# Mutations in a minibinder designed against a SnoaL-like protein

The target was a SnoaL-like domain-containing protein from Sordariales.

Target sequence, possibly a single domain: MRFFSTLTFAAAASAAAIGTTTIKRNGLDVRVSTEPKKCLCKADVDELVDAYVTILSASAWDPENEKYIHDDFLDVSDSINTLIPPAGLPLGNPIFNKETFIQHQIDQPDNLPVVIEKLGPWNCNGISFVWTATFKKFGGQEEKRVRGITILETAKVGEQWQIKHIDVEFNTINYLLAIGGSITRPGPPPA

Starting binder sequence: SKQTYPPIYDPKRDLIFSIEWHKDEKTGKAYYKLSVYDLKTGKTKEYYLKTFLELLLQFIEYQR

Predicted complex (target, then binder):
Amino acid sequence: MRFFSTLTFAAAASAAAIGTTTIKRNGLDVRVSTEPKKCLCKADVDELVDAYVTILSASAWDPENEKYIHDDFLDVSDSINTLIPPAGLPLGNPIFNKETFIQHQIDQPDNLPVVIEKLGPWNCNGISFVWTATFKKFGGQEEKRVRGITILETAKVGEQWQIKHIDVEFNTINYLLAIGGSITRPGPPPA
Amino acid sequence: SKQTYPPIYDPKRDLIFSIEWHKDEKTGKAYYKLSVYDLKTGKTKEYYLKTFLELLLQFIEYQR
Repeated sequence: MRFFSTLTFAAAASAAAIGTTTIKRNGLDVRVSTEPKKCLCKADVDELVDAYVTILSASAWDPENEKYIHDDFLDVSDSINTLIPPAGLPLGNPIFNKETFIQHQIDQPDNLPVVIEKLGPWNCNGISFVWTATFKKFGGQEEKRVRGITILETAKVGEQWQIKHIDVEFNTINYLLAIGGSITRPGPPPA
Repeated sequence: SKQTYPPIYDPKRDLIFSIEWHKDEKTGKAYYKLSVYDLKTGKTKEYYLKTFLELLLQFIEYQR
């Protein structure tokens, strides 16, 4: 419906949008929302951070966790994009959408043993936190501590808060070493 | 279903990397297809990889 079943009164409905009102500001009419904002509370924040940890650390995908993932989900990490040499994937390229993110968790139980180091600032729809993971996989010779920062954009759908967008950046050097890659640091300047 | 990543050019090796994600709807099988086109020879190598981490490892091998 277009939202205006209600448009049964299209004739008269000078169509003040539902949940808005008009105010004057500097001699201009400005439309503002009067709908109550849907905002995270601390319990919602804690639930979504716990869901992030559970999903990333799990040894197997639990289908019940799909409820936390928004249909328009994107996972963005330039730390990951730059792992693909030599030019990297473009900065800002989404690594996963909802379908590929879930399939990744199904197909590779990449137990990224995420431990929350601290909860960062959060607001009405955004959450930030710092985490660590210490691991090695594949050809990695030594466990590496990877520290990262994640920002979640969230949305409430029905009665369920969901993760809509992940921005995550982390120590890409240690991640690369942990999975068996290598780096060459600059040598000393020639004598 | 199918999803495509931007192609990647390696100017040192004169290669073009193309990444696609596929899911066979009949079987539920999913995979990444990595196509490596060699501009010098005109030949393409294809790799079929189950996870994103396996895809990363294949790129690491090309950089060694």

All structures and effects on binding reported here came from computation, not from experiment.

## Round 1: Y32G, F52L

Y32G removed a strand 4 side chain that grazed target F96, and F52L replaced a helix residue packed against target I80, I95 and F96. With these mutations, predicted binding weakened sharply. No reliable complex emerged, possibly because two aromatic rings had been taken from one hydrophobic patch.

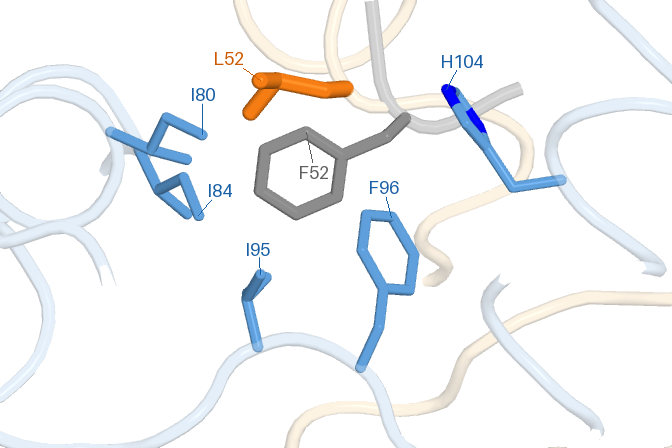
F52L near target I80, I95 and F96, with the old side chain gray, the new one orange and target residues blue. Throughout, dashed lines are the polar contacts of just the one model drawn; some don't hold up in repeat predictions, and the text doesn't count them.

## Round 2: P6I, A30P, L56R

Binder P6, in a loop, touched target P90; A30, in strand 4, met target Q103; and helical L56 contacted target L83 and I84. Against the starting design, P6I, A30P and L56R were predicted to give a far poorer binder. Its placement was uncertain. Proline may have distorted the strand, and arginine's charge probably suited the nonpolar surface badly.

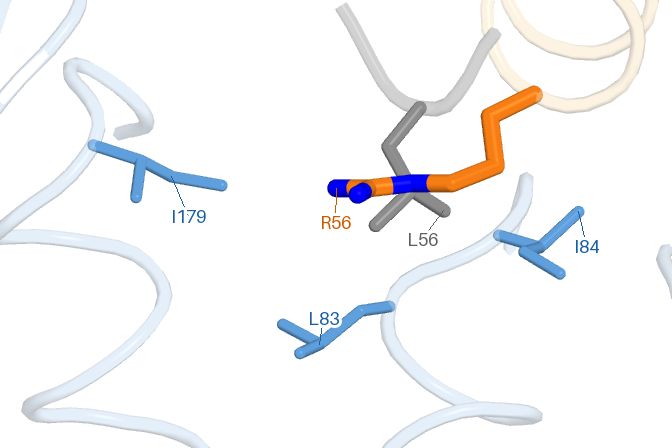
L56R beside target L83, I84 and I179.

## Round 3: Q3N, Y32V

Q3N shortened a strand 1 residue hydrogen-bonded to target N97, while Y32V removed the ring skirting target F96. The pair was predicted to be highly detrimental to binding. With no dependable model of the complex, shorter reach and lost aromatic bulk both remained possible causes.

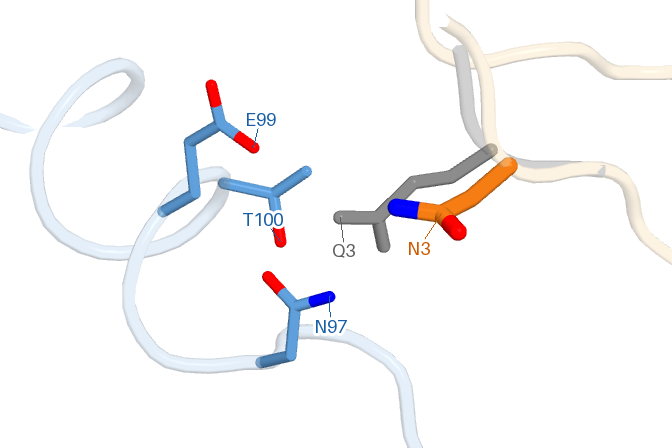
Q3N overlaid on the earlier design's pose, near target N97, E99 and T100.

## Round 4: Q3Y, A30S

Q3Y replaced the glutamine bonded to target N97, and A30S added a hydroxyl beside target Q103. The result was a better predicted binder, and both mutations were kept.

Binder Y3 hydrogen-bonded to the backbone of target P94 and lay against target N97 and T100, suggesting that this site suited a ring with a polar tip. Binder S30 retained its predecessor's contact, and binder K50 gained a salt bridge to target D107. Neither mutation was tested alone.

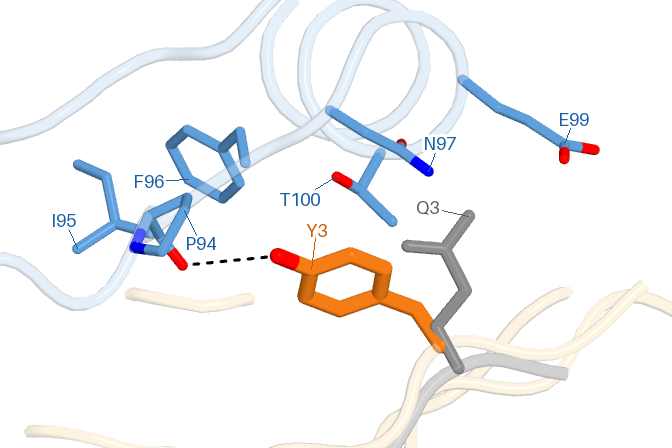
Q3Y among target P94, N97 and T100.

## Round 5: Y3Q, I8K, E25N

Y3Q reverted the tyrosine bonded to target P94, I8K altered a strand 2 contact with target L89, and E25N removed a loop charge near the similarly charged target E99. For predicted binding, the combination was detrimental.

Binder Q3 hydrogen-bonded to target T100, K8 touched target P86, and N25 had no stable partner. Binder L56 also lost target L83. Reduced packing may have outweighed any relief from repulsion.

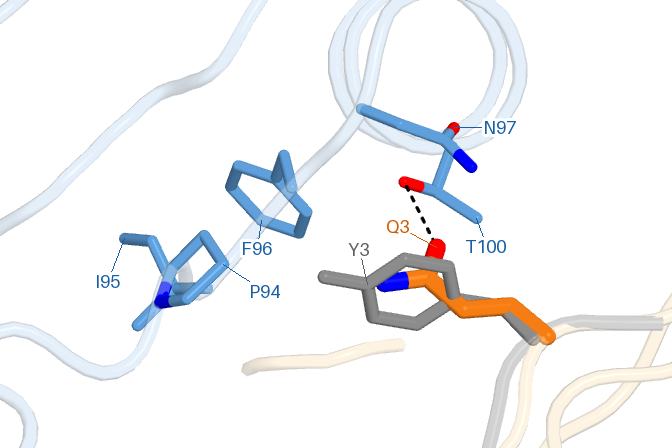
Y3Q near target P94, N97 and T100.

## Round 6: K50Y, T51I, F52R

Binder loop residues K50 and T51 both touched target D107, the lysine through a salt bridge, while F52 rested on target I80 and F96. With K50Y, T51I and F52R, predicted binding fell steeply. The binder could not be placed with confidence, plausibly because an ion pair was removed and a charge entered a hydrophobic site.

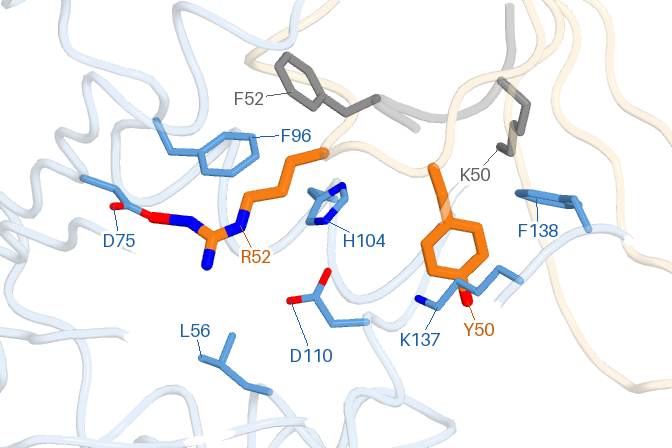
F52R and K50Y, with target F96, H104, D110 and F138.

## Round 7: I8V, L49F

I8V trimmed the side chain touching target L89, and L49F enlarged a strand 5 residue with no persistent target contact. Against the best design so far, they were predicted to give a better binder, and both were carried forward.

Binder V8 contacted target L89 and P90, while F49 stayed off the interface. Binder F17 gained target P85 and A87, and D10 shifted from target P86 to A87, although a few other contacts lapsed. The sheet may have settled more favorably against this target loop.

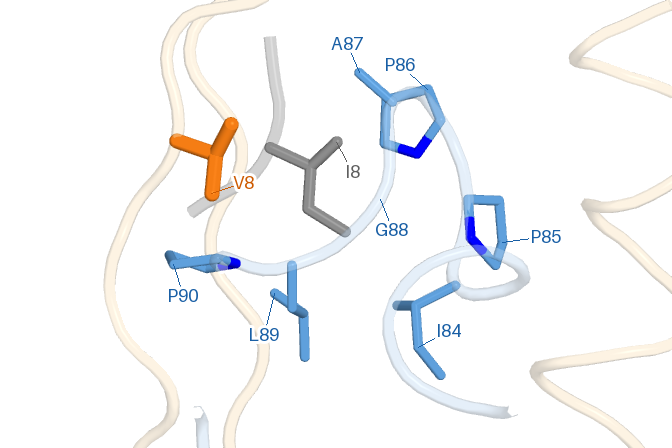
I8V beside the target loop from I84 to P90.

## Round 8: V8P, L53Y, F59L

Binder V8 lay against target L89 and P90; in the helix, L53 met target Q108 and F138, and F59 met target P85. Together, V8P, L53Y and F59L were predicted to be strongly detrimental. No credible binding mode was found. Proline, lacking a backbone NH, may have disrupted strand 2, and leucine offered less surface than phenylalanine.

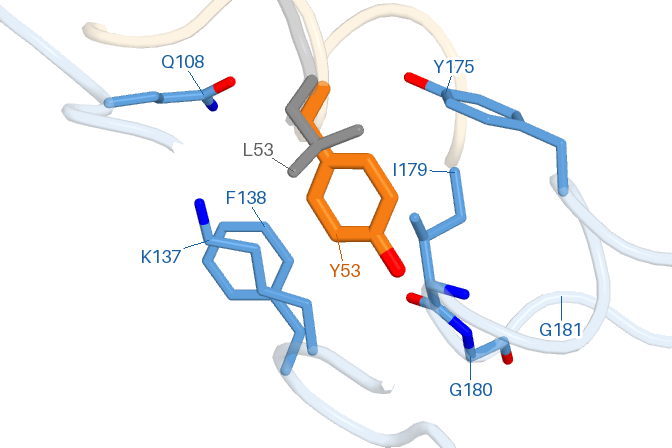
L53Y overlaid on the earlier design's pose, near target Q108, F138 and I179.

## Round 9: R13L, S30G, Y32L

Binder loop residue R13 brushed target P86, S30 contacted target Q103, and Y32 lightly touched target F96 and T100. R13L, S30G and Y32L yielded a worse predicted binder.

Neither leucine held a target contact. The backbones of binder G30 and G28 hydrogen-bonded to target D107 and Q103, respectively, but binder F52 traded target I80 for I95. All three Y32 replacements had appeared in poorer designs, hinting that its ring supported the binder's fold, though none was isolated.

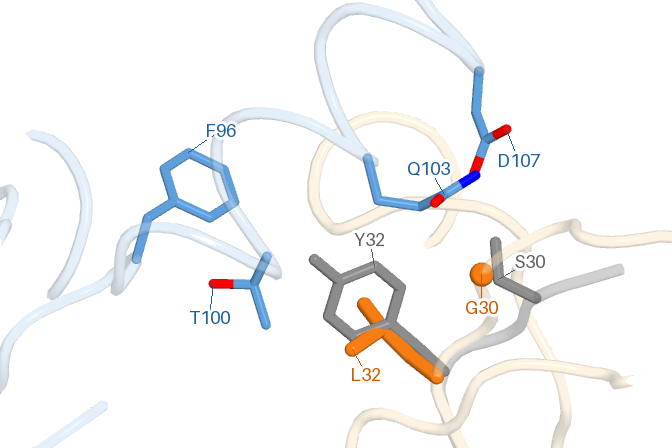
S30G and Y32L near target F96, T100, Q103 and D107.

## Round 10: H22Q, L53Y, Q58K

H22Q in strand 3 and Q58K in the helix changed residues without lasting target contacts, while L53Y enlarged the residue against target Q108 and F138. For predicted binding, the set was beneficial, and all three were retained.

Binder Y53 packed against target F138 and I179, whereas Q22 and K58 remained unengaged. Binder L56, F59 and I60 gained target Y175, I84 and I179, respectively, suggesting a closer hydrophobic fit along the helix despite two lost sheet contacts. The result of round 8 therefore probably reflected V8P or F59L.

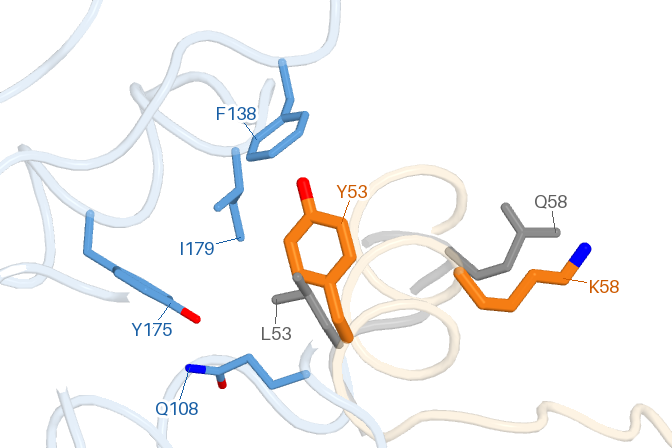
L53Y and Q58K, with target F138, Y175 and I179.

## Round 11: S1I, I60H

Binder S1, in strand 1, hydrogen-bonded to target E99, and helical I60 contacted target L176, I179 and G181. With S1I and I60H, predicted binding weakened greatly.

Binder I1 touched target E99 but had no hydroxyl to offer. Binder H60 formed hydrogen bonds to target S182 while losing target I179. The new polar contacts apparently did not make up for these losses.

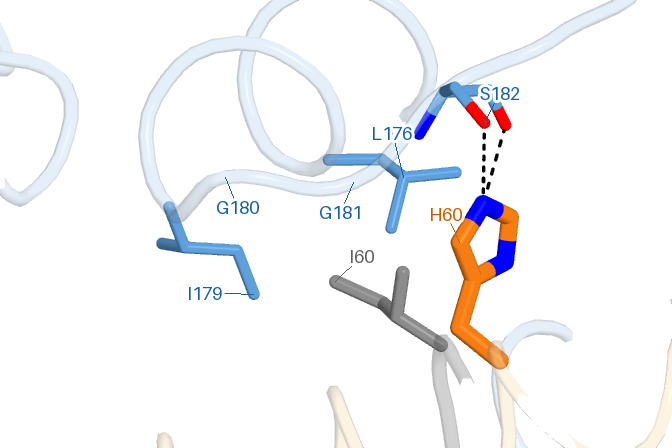
I60H near target L176, I179, G181 and S182.

## Round 12: L57E, F59I

In the binder helix, L57 touched target I179, and F59 covered target I84 and P85. Against the best design so far, L57E and F59I were predicted to leave a much poorer binder.

Binder I59 kept both partners, but E57 lay against target F138, an unpromising neighbor for a carboxylate. Binder L56 lost target L83, Y175 and I179, suggesting that the helix had loosened.

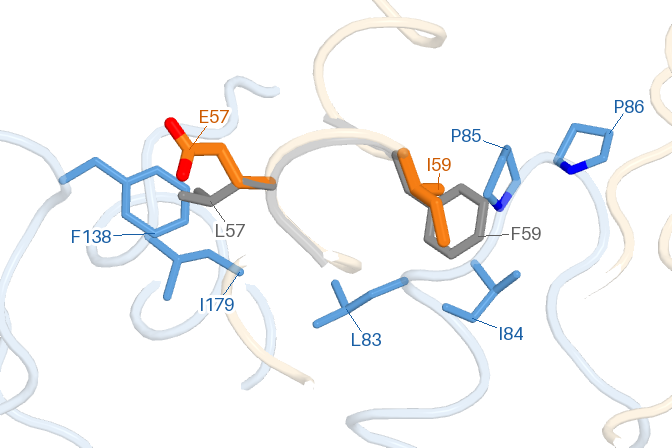
F59I and L57E, with target I84, P85, F138 and I179.

## Round 13: Y3F, W21Y, I60L

Binder Y3 hydrogen-bonded to target P94; W21, in strand 3, spanned target E99, T100 and Q103; and I60 met target L176, I179 and G181. Although conservative, Y3F, W21Y and I60L were predicted to be very detrimental.

Binder F3 packed broadly but lacked the hydrogen bond. Binder Y21 lost target E99, L60 exchanged target L176 for G180, and L56 lost target L83 and I179. Precise shape and the Y3 hydroxyl may both have mattered.

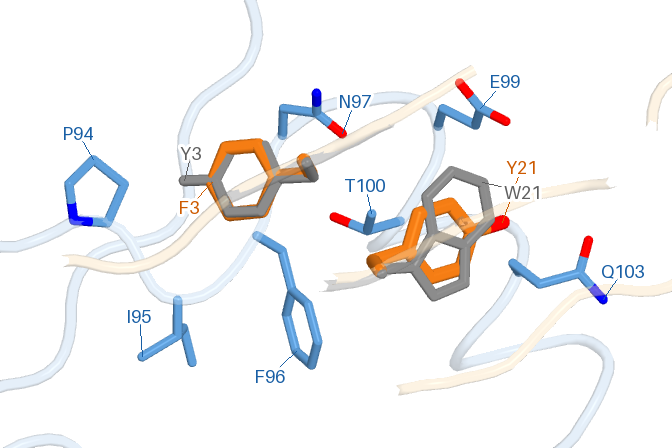
Y3F and W21Y near target P94, N97, E99, T100 and Q103.

## Round 14: Y9I, K50E

Y9I changed a strand 2 residue that skimmed target A87, and K50E reversed the charge paired with target D107. The outcome was a far worse predicted binder.

Binder I9 made no stable target contact, and E50 scarcely reached target D107. Replacing attraction with repulsion was the likeliest cause, though Y9I may have contributed.

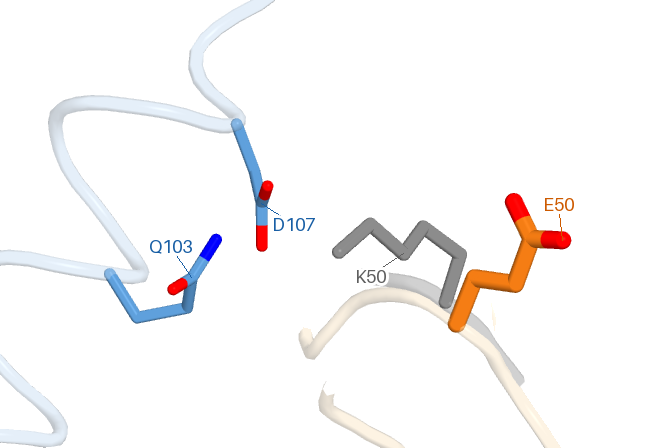
K50E near target Q103 and D107.

## Round 15: F17W, F52I

Binder F17, in strand 3, rested on target P85 and P86, while F52 contacted target I80, I84, F96 and H104. For predicted binding, F17W and F52I were markedly detrimental.

Binder W17 spread across target I84 through L89, but I52 retained only target I84. Wider loop coverage apparently could not offset the underfilled site, consistent with the earlier F52 replacements.

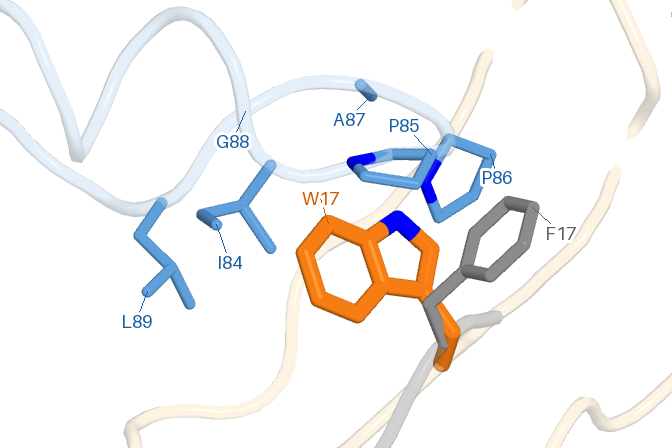
F17W beside the target loop from I84 to L89.

## Final design and what the predictions favor

The best design came from round 10 and carried Q3Y, I8V, H22Q, A30S, L49F, L53Y and Q58K. It was predicted to bind far better than the start, with a confidently modelled interface.

Final binder sequence: SKYTYPPVYDPKRDLIFSIEWQKDEKTGKSYYKLSVYDLKTGKTKEYYFKTFYELLLKFIEYQR

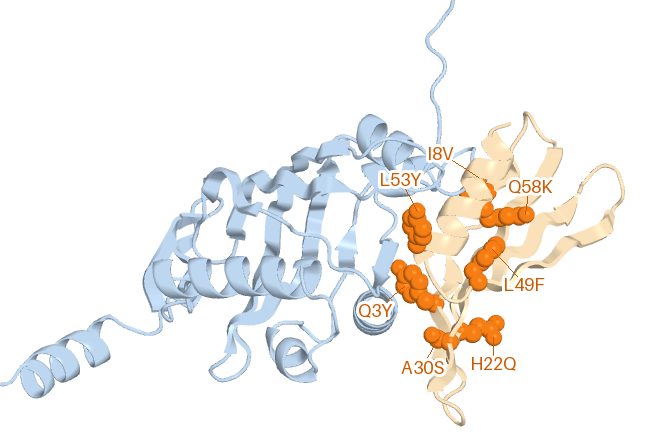
The final complex, with the target pale blue, the binder pale orange and the changed side chains as orange spheres.

Because mutations always came in groups, preferences at single positions remained inferences. The predictions favored a hydrophobic binder helix: phenylalanine at 52 against target I80, I84, F96 and H104, tyrosine at 53 against target F138 and I179, and L56, L57, F59 and I60 along target L83 to P85, Y175, L176 and I179. In the binder sheet, they favored a small nonpolar residue at 8 near target L89 and tryptophan at 21 across target E99, T100 and Q103.

The favored polar contacts joined binder S1 to target E99, binder Y3 and Y5 to the target backbone at P94 and I95, and binder K50 to target D107. The predictions argued against prolines at binder strand positions 8 and 30, charges on the helix's hydrophobic face, an acidic residue at 50, and loss of the aromatic rings at 32, 52 and 59.